# A minibinder against thioredoxin

The target was thioredoxin from Chloroflexota.

Target sequence: MSELLSLNDSTFEKTVLQSAQPALIEFGAVWCAPCKRQEPILVELSKTWSDQCQFFKVDVDESTNLTMQFQVMSVPTMVLIVDGQEVERFTGLQNREKLVEKVEPYLS

Starting binder: NKIEEAKKIAKGLSKRERREMIAILEAEYERLKKEVIAKFLESPDAVMYMVGLLVIIQEAKRLLAQ

The two are predicted to dock like this:
């Protein structure tokens, strides 16, 4: 059960690059068991930061161009975009505290 | 790295050979996907291999389209 908005090659520019809000993008796959453990954490943060940060997910099987563009070499990988630029990257399963520590400074 | 090695190998292949390589790699990727799901594999090495194959397949397709 995911409340993260799906992102793909055709919607990325309009939804992420043209937005004034930071965007946290999770790259994952249906076969990725750690991704399923990561998603509840990201869903909770998406509610906490609902008007400060957009949250998206990218299925690497469906959006391989984005996967290559960001040079994603493993899943899950989360990438924080601010003003169209990657400012933070998280590889592998991350706890809530680590994500808050690294992401929250960009939200104000 | 493996992506740059794949690019070099693909450039040395004919378009027919690139199509054959793509078909082989896609079959392997789909086989592994089913295995990973069936066994609930969480191995970082398996995950990296899967993503690596996906990237190689997509690069080969990009070169084929040139």
């Amino acid at each position: 059960m995911s409340e993260l908005l799906s992102l793909n090659d055709s919607t990325f520019e309009k939804t992420v690059l043209q937005s004034a809000q930071p965007a946290l993008i999770e790259f994952g796959a249906v076969w990725c068991a750690p991704c399923k453990r990561q998603e509840p954490i990201l869903v909770e943060l998406s509610k906490t930061w609902s008007d400060q940060c957009q949250f998206f997910k990218v299925d690497v099987d469906e959006s391989t161009n984005l996967t290559m563009q960001f040079q994603v070499m493993s899943v899950p990988t989360m990438v924080l975009i601010v003003d169209g630029q990657e400012v933070e990257r998280f590889t592998g399963l991350q706890n809530r505290e680590k994500l808050v520590e690294k992401v929250e400074p960009y939200l104000s | 790295n493996k992506i740059e090695e794949a690019k070099k190998i693909a450039k040395g292949l004919s378009k027919r050979e690139r199509r054959e390589m793509i078909a082989i790699l896609e079959a392997e990727y789909e086989r592994l996907k089913k295995e990973v799901i069936a066994k609930f594999l969480e191995s970082p090495d398996a995950v990296m291999y899967m993503v690596g194959l996906l990237v190689i397949i997509q690069e080969a397709k990009r070169l084929l389209a040139q």

All structures and binding outcomes described here were computed, not measured.

## The binder's helices and connecting loop

Round 1 applied Val51→Leu + Leu54→Phe + Gln58→Arg to helix 3 of the starting binder, which had no reliably modelled position on the target. Following these edits, predicted binding was reduced. The variant's placement was also uncertain, so contacts offered no explanation, and the start remained the current lead.

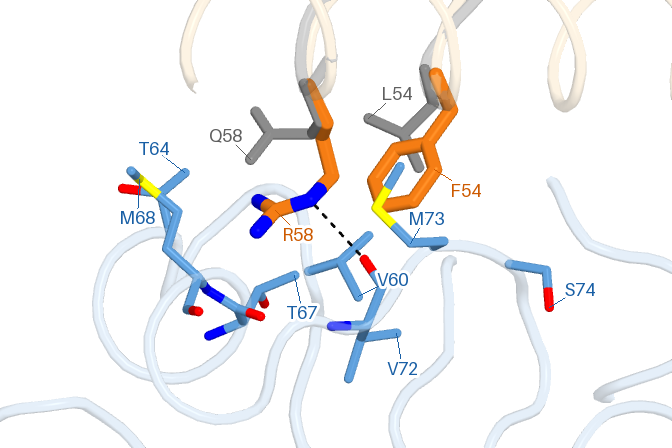
Binder edits Leu54→Phe and Gln58→Arg near target Val60, Thr64 and Met68, with the old binder overlaid on the new pose (old side chains gray, new ones orange, target residues blue). The close-ups each come from a single predicted structure, whose polar contacts are dashed; the text follows the consensus of the predictions, so the two can differ.

Round 2 tried Tyr29→Ile + Val36→Asn + Glu42→Thr in helix 2 and the adjoining loop, again with no dependable starting contacts. The modelled complex was likely looser than with the current lead. Its geometry stayed unresolved, and the edits were dropped.

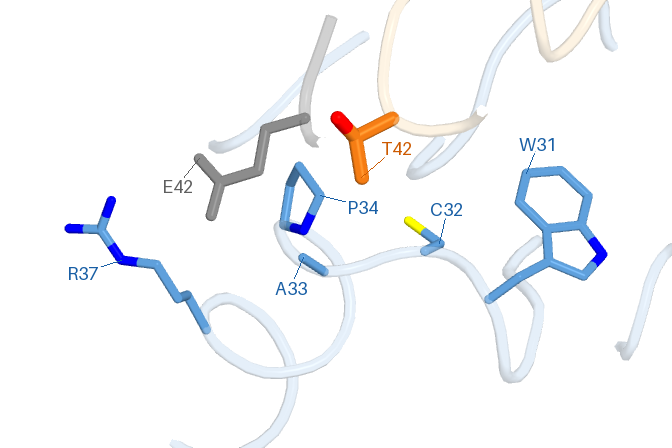
Binder edit Glu42→Thr with target Trp31, Pro34 and Arg37.

Round 3 made Val47→Ile in helix 3, where the valine's partners were unknown. The computed verdict was that binding improved. A credible pose emerged, with binder Ile47 resting against target Trp31, Pro34 and Val75. The extra carbon probably helped fill the nonpolar space among them. This variant became the current lead.

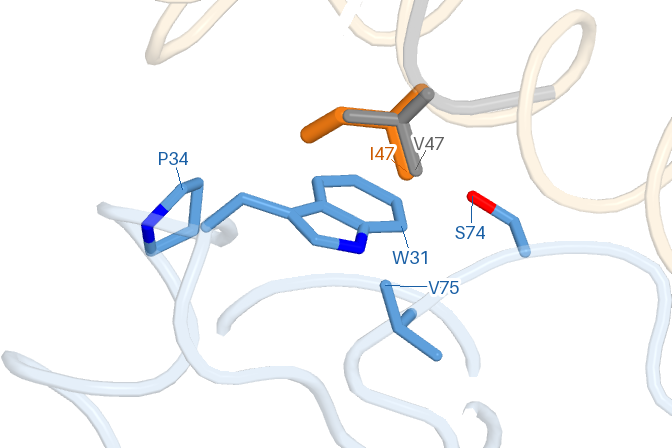
Binder edit Val47→Ile with target Trp31, Pro34 and Val75.

Round 4 combined Leu41→Phe + Met48→Lys + Leu54→Gly. Binder Leu41 had no consistent partner, while Met48 lay against target Ser74 and Leu54 against target Val60 and Thr64. With these edits, affinity was expected to fall sharply, and they were discarded. The binder could no longer be placed reliably. Glycine removes side-chain packing and tends to destabilize helices, but any of the edits could have contributed.

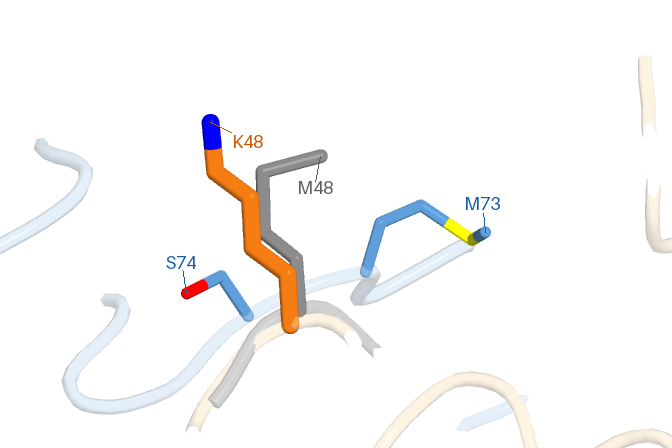
Binder edit Met48→Lys with target Met73 and Ser74.

## Around target Pro34 and Met68

Round 5 introduced Glu42→Asn + Arg62→Asn. Binder Glu42 touched target Pro34 and formed a salt bridge with target Arg37; binder Arg62 had no regular contact. The variant was predicted to bind about as well as the current lead, and was not kept. Binder Asn42 only grazed target Ala33 and Pro34, while binder Asn62 hydrogen-bonded to target Asn65. Helix 3 gained packing with target Asn65 and Met68 but lost contacts with Thr64, perhaps an even exchange.

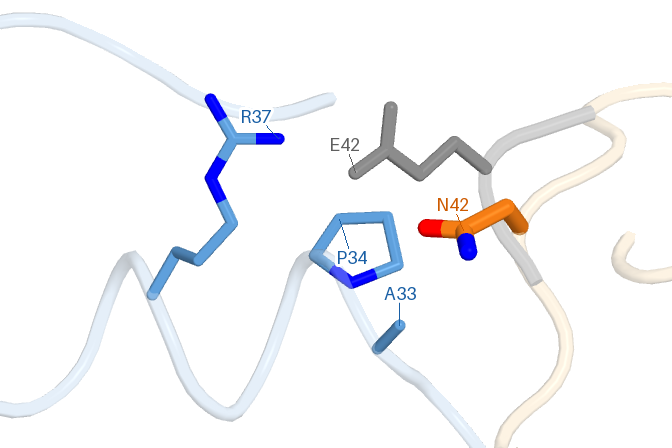
Binder edit Glu42→Asn with target Ala33, Pro34 and Arg37.

Round 6 tested Val55→Ile, at a binder residue that just reached target Met68. In the prediction, the variant performed on par with the current lead, which stayed in place. The isoleucine leaned on target Met73, a chemically suitable contact that apparently added little alone.

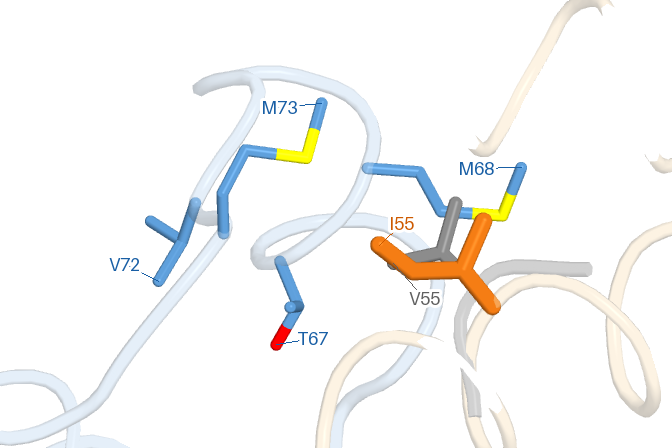
Binder edit Val55→Ile with target Met68, Val72 and Met73.

Round 7 paired Glu42→Asn + Val55→Ile, replacing the partner of target Pro34 and Arg37 and the valine near target Met68. Following these edits, modelled binding was essentially unaltered, and neither was retained. Both new contacts were marginal, which may explain the lack of gain: the asparagine brushed target Ala33 and Pro34, and the isoleucine target Val72 and Met73.

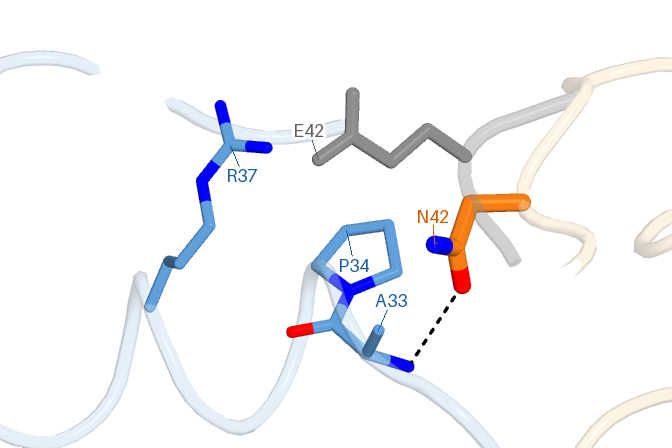
Binder edit Glu42→Asn beside target Ala33, Pro34 and Arg37.

Round 8 examined Glu42→Asn alone, at the same contact with target Pro34 and Arg37. The predicted complex was likely no tighter or looser, so the current lead stood. Binder Asn42 packed against target Ala33 and Pro34 and hydrogen-bonded to the alanine's backbone. Across the asparagine variants, the salt bridge appeared dispensable, as charge pairs exposed to water often are.

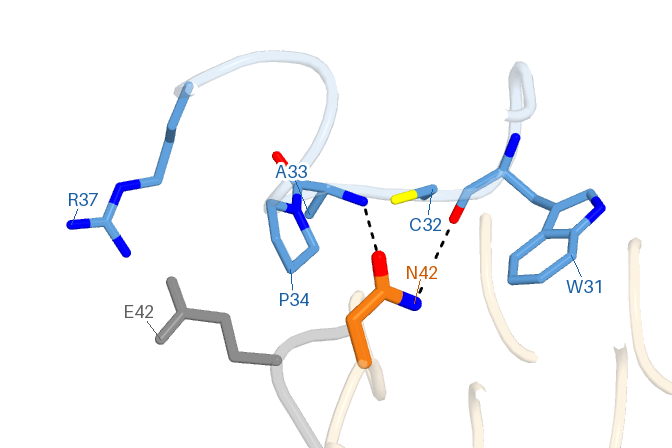
Binder edit Glu42→Asn with target Trp31, Ala33, Pro34 and Arg37.

Round 9 brought together Val36→Ala + Val55→Ile + Arg62→Asn. Of these binder residues, only Val55 had a regular contact, a faint one with target Met68. The prediction was that binding improved greatly, and the variant became the current lead. Binder Ala36 met target Trp31, Ile55 lay against target Met68 and Met73, and Asn62 hydrogen-bonded to target Asn65.

Elsewhere, binder Lys33 formed a salt bridge with target Asp61, binder Phe40 reached target Trp31, and binder Ile37 moved from that tryptophan to target Val30. Helix 3 lost contacts with target Thr64. The small alanine may have let helix 2 settle closer, but it was never tested alone, so the gain belonged to the combination.

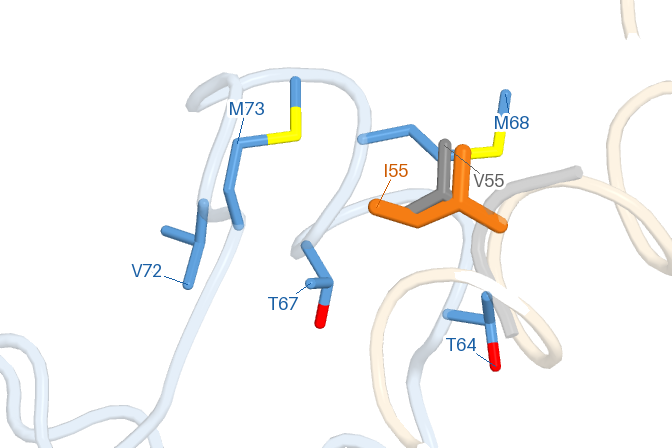
Binder edit Val55→Ile with target Thr64, Met68 and Met73.

## The surface between target Trp31 and Met73

Round 10 made Leu41→Tyr + Ile47→Val + Glu59→Trp. Binder Leu41 touched target Trp31 and made backbone hydrogen bonds with it and target Ala33. Binder Ile47 sat among target Trp31, Pro34 and Val75, and binder Glu59 against target Met68. With these edits, affinity was expected to drop steeply, and they were rejected. The binder shifted: its tyrosine met target Ala33 and its tryptophan target Thr64, Asn65 and Met68, but the valine had no lasting partner and contacts with target Asp61 disappeared. Shortening position 47 probably contributed, consistent with round 3.

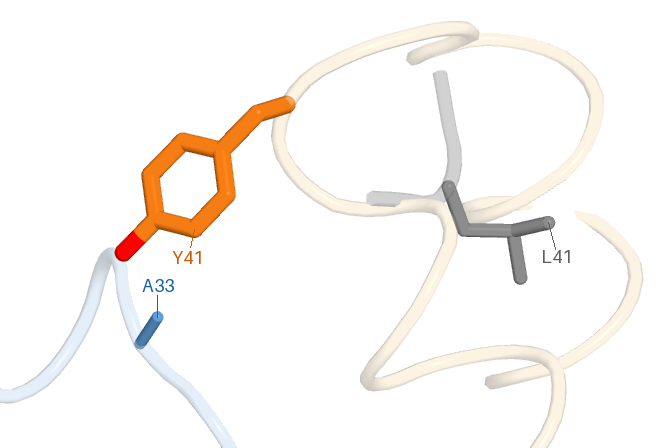
Binder edit Leu41→Tyr near target Ala33, with the old binder overlaid on the new pose.

Round 11 tried Met48→Asn + Ile55→Met. Binder Met48 skimmed target Met73 and Ser74, and binder Ile55 contacted target Met68 and Met73. The variant was predicted to bind about as tightly as the current lead, and was set aside. The asparagine hydrogen-bonded to target Ser74, and the new methionine kept the isoleucine's partners while adding target Thr67. Further along, helix 3 gained a hydrogen bond to target Thr64 but lost contacts with Asn65 and Met68, possibly cancelling any benefit.

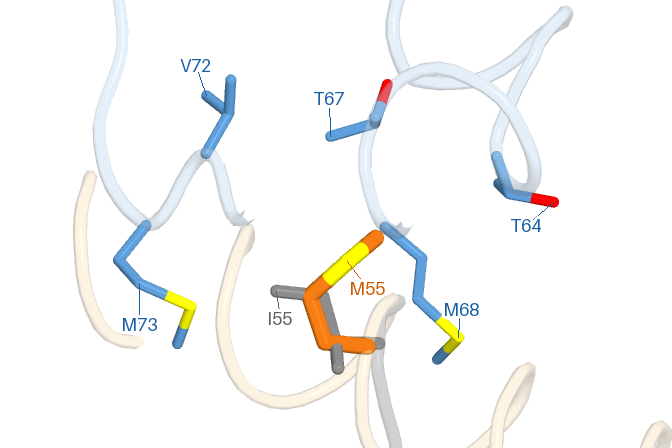
Binder edit Ile55→Met with target Thr67, Met68 and Met73.

Round 12 applied Met50→Arg + Val51→Phe + Glu59→Thr. The methionine lay on target Trp31, the valine on target Met73, Ser74 and Val75, and the glutamate on target Met68. The computed complex was likely far looser than with the current lead, which was retained. No trustworthy pose remained. A charge in a nonpolar contact and a large ring in a valine-sized space were plausible but unseparated causes.

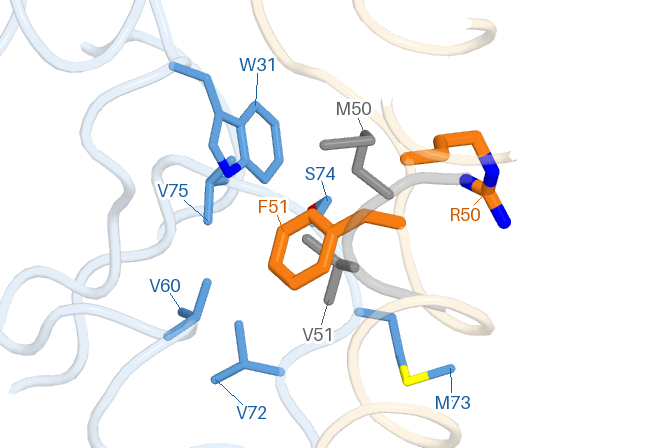
Binder edits Met50→Arg and Val51→Phe with target Trp31, Met73, Ser74 and Val75.

Round 13 changed the binder loop with Phe40→Ala + Glu42→Lys. The phenylalanine contacted target Trp31, Ala33 and Lys36; the glutamate touched target Ala33 and paired with target Arg37. The modelled result was that binding improved, and both edits joined the current lead. Binder Ala40 scarcely reached target Ala33, while binder Lys42 rested on target Pro34. Target Trp31 gained packing from binder Ile37 and Val51, although it lost its backbone hydrogen bond with binder Leu41. Removing the ring may have let the helices close around the tryptophan, but neither edit was isolated.

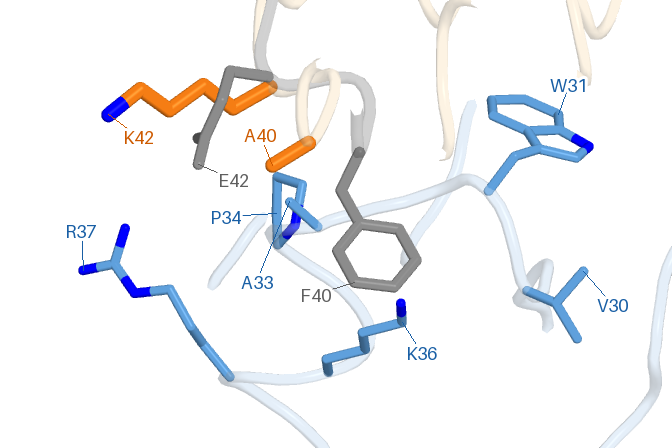
Binder edits Phe40→Ala and Glu42→Lys with target Trp31, Ala33, Pro34 and Arg37.

## The patch of target Trp31, Pro34 and Val75

Round 14 tested Ile47→Gly, at the binder residue contacting target Trp31, Pro34 and Val75. In the prediction, the variant performed far worse than the current lead and was dropped. Glycine hardly reached target Trp31, and binder Lys42 left target Pro34. The patch was probably left uncovered, and new packing between binder Met48 and target Ser74 did not compensate.

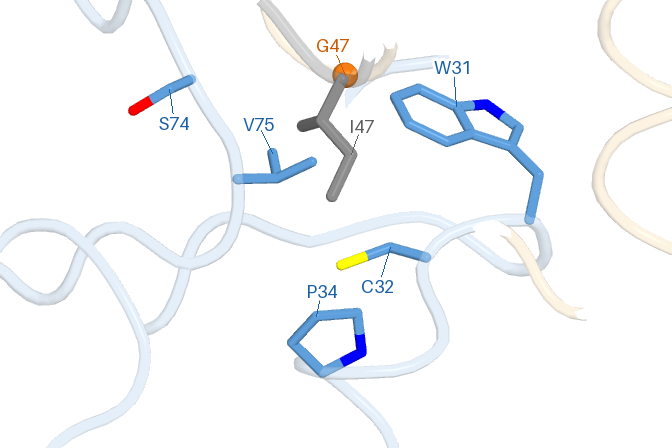
Binder edit Ile47→Gly with target Trp31, Pro34 and Val75.

Round 15 put Ile47→Trp into the same set of contacts. Following this edit, predicted binding was greatly reduced, and isoleucine stayed. The ring touched target Trp31 and Pro34 but missed Val75, while binder Leu41 and Lys42 lost their hold on the target. Its bulk probably displaced the loop, suggesting that fit mattered more than sheer hydrophobic area.

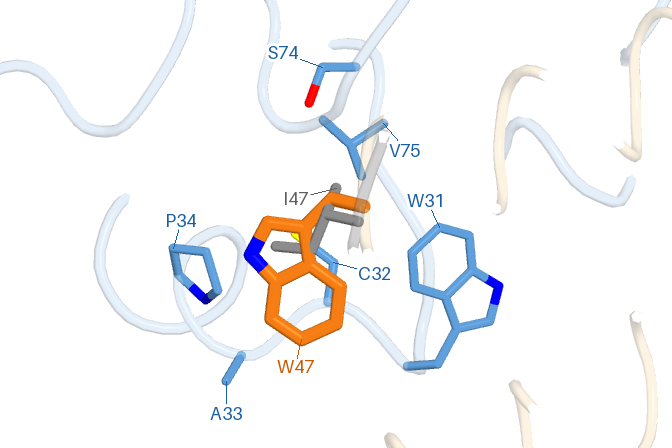
Binder edit Ile47→Trp with target Trp31, Ala33, Pro34 and Val75.

## The contacts along binder helices 2 and 3

Round 16 combined Pro44→Asn + Gln58→Asn. The proline grazed target Ser74, and the glutamine lay across target Thr64, Asn65 and Met68. The modelled complex was likely looser than with the current lead, so neither edit was kept. Binder Asn44 hydrogen-bonded to target Ser74, but target Asn65 lost both its packing with binder position 58 and its hydrogen bond with binder Asn62. The shorter amide may have lacked reach, though losing proline's rigidity could also have mattered.

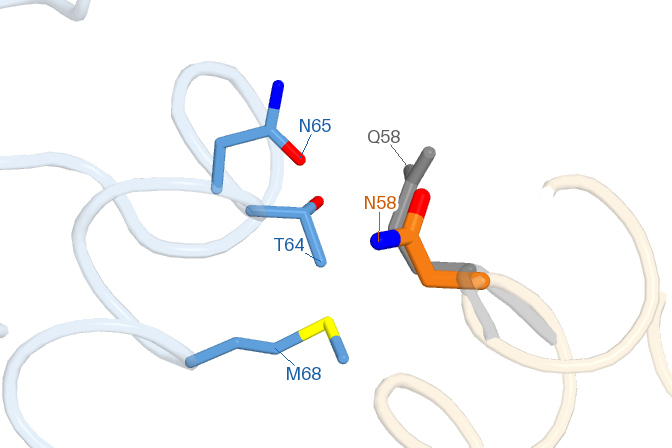
Binder edit Gln58→Asn with target Thr64, Asn65 and Met68.

Round 17 introduced Ile37→Met + Lys42→Leu + Met48→Tyr. The old residues touched, respectively, target Trp31, target Pro34 and, lightly, target Met73 and Ser74. The computed verdict was that binding deteriorated, and the edits were discarded. Binder Met37 and Leu42 both met target Trp31, and binder Tyr48 met target Met73. However, binder Leu41 lost its packing on the tryptophan and its backbone hydrogen bond to target Ala33, suggesting that the new side chains crowded the loop.

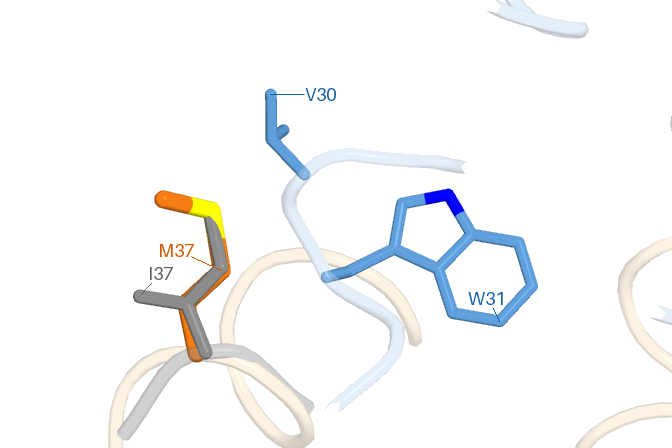
Binder edit Ile37→Met with target Val30 and Trp31.

Round 18 made Tyr29→Arg + Ile47→Pro + Met50→Asp. The tyrosine hydrogen-bonded to target Trp31 and Asp61; the other two packed against that tryptophan, with the isoleucine also covering target Pro34 and Val75. With these edits, affinity was expected to fall heavily, and the current lead stood. The binder moved, bringing the proline's backbone to target Leu93 and leaving the arginine and aspartate with only glancing contacts. Replacing several of the tryptophan's partners at once probably undid the original fit.

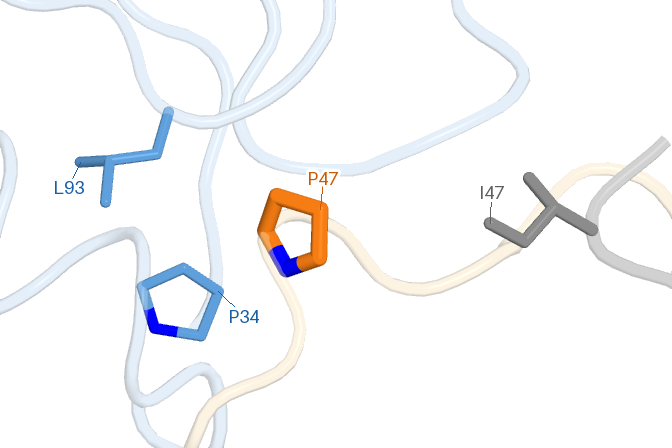
Binder edit Ile47→Pro with target Pro34 and Leu93, the old binder overlaid on the new pose.

Round 19 tried Lys33→Ala + Ile37→Ala + Glu59→Met. Binder Lys33 and Ile37 rested on target Trp31, and binder Glu59 on target Met68. The variant was predicted to bind much less tightly than the current lead and was not adopted. Binder Ala33 had no consistent partner, while Ala37 and Met59 kept only traces of the old contacts. Alanines were probably too short to cover the tryptophan, although the methionine's share was unknown.

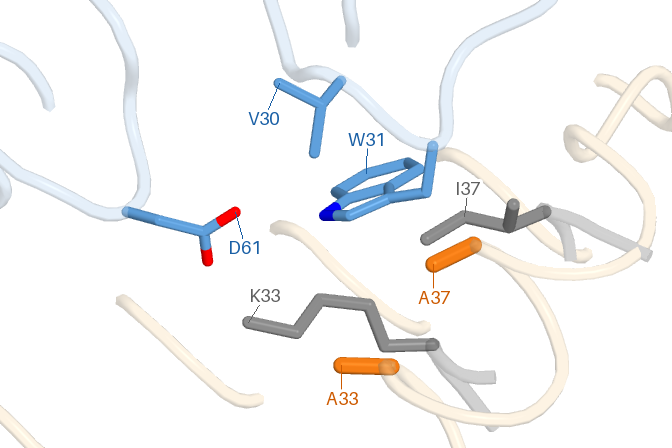
Binder edits Lys33→Ala and Ile37→Ala with target Val30, Trp31 and Asp61.

## The whole interface

The best design was that of round 13, carrying Val36→Ala + Phe40→Ala + Glu42→Lys + Val47→Ile + Val55→Ile + Arg62→Asn. It was predicted to bind far better than the start, through a confidently modelled interface.

Final binder: NKIEEAKKIAKGLSKRERREMIAILEAEYERLKKEAIAKALKSPDAIMYMVGLLIIIQEAKNLLAQ

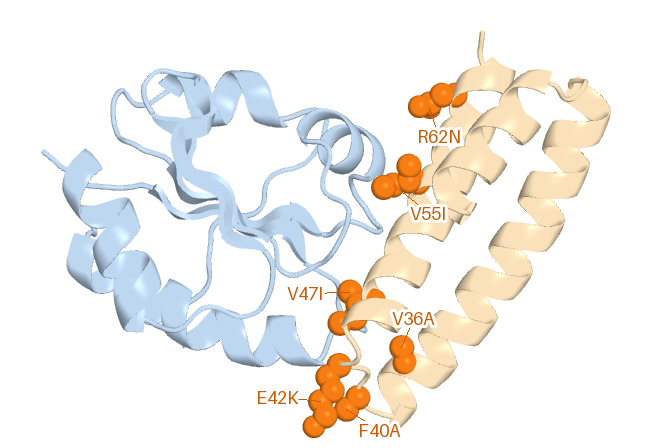
The final complex, with the target pale blue, the binder pale orange and side chains that differ from the start as orange spheres.

The predictions favored a binder that surrounded target Trp31. The clearest preference was isoleucine at binder position 47, which also reached target Pro34 and Val75 and outranked valine, glycine and tryptophan. Binder Lys33, Ile37, Leu41, Met50 and Val51 supplied further nonpolar surface around the ring. Hydrogen bonds ran from binder Tyr29 to target Trp31 and Asp61, and from the backbone of binder Leu41 to target Ala33. Alanines at binder positions 36 and 40 and lysine at 42 were favored within combinations.

Along binder helix 3, the favored pattern was leucine at 54 against target Val60 and Thr64, a medium-sized hydrophobic residue at 55 against target Met68, and glutamine at 58 and asparagine at 62 reaching target Asn65. A salt bridge to target Arg37 appeared optional. The predictions disfavored variants that stripped packing from target Trp31, forced large rings or new charges into the nonpolar center, or pulled the binder loop away from target Ala33.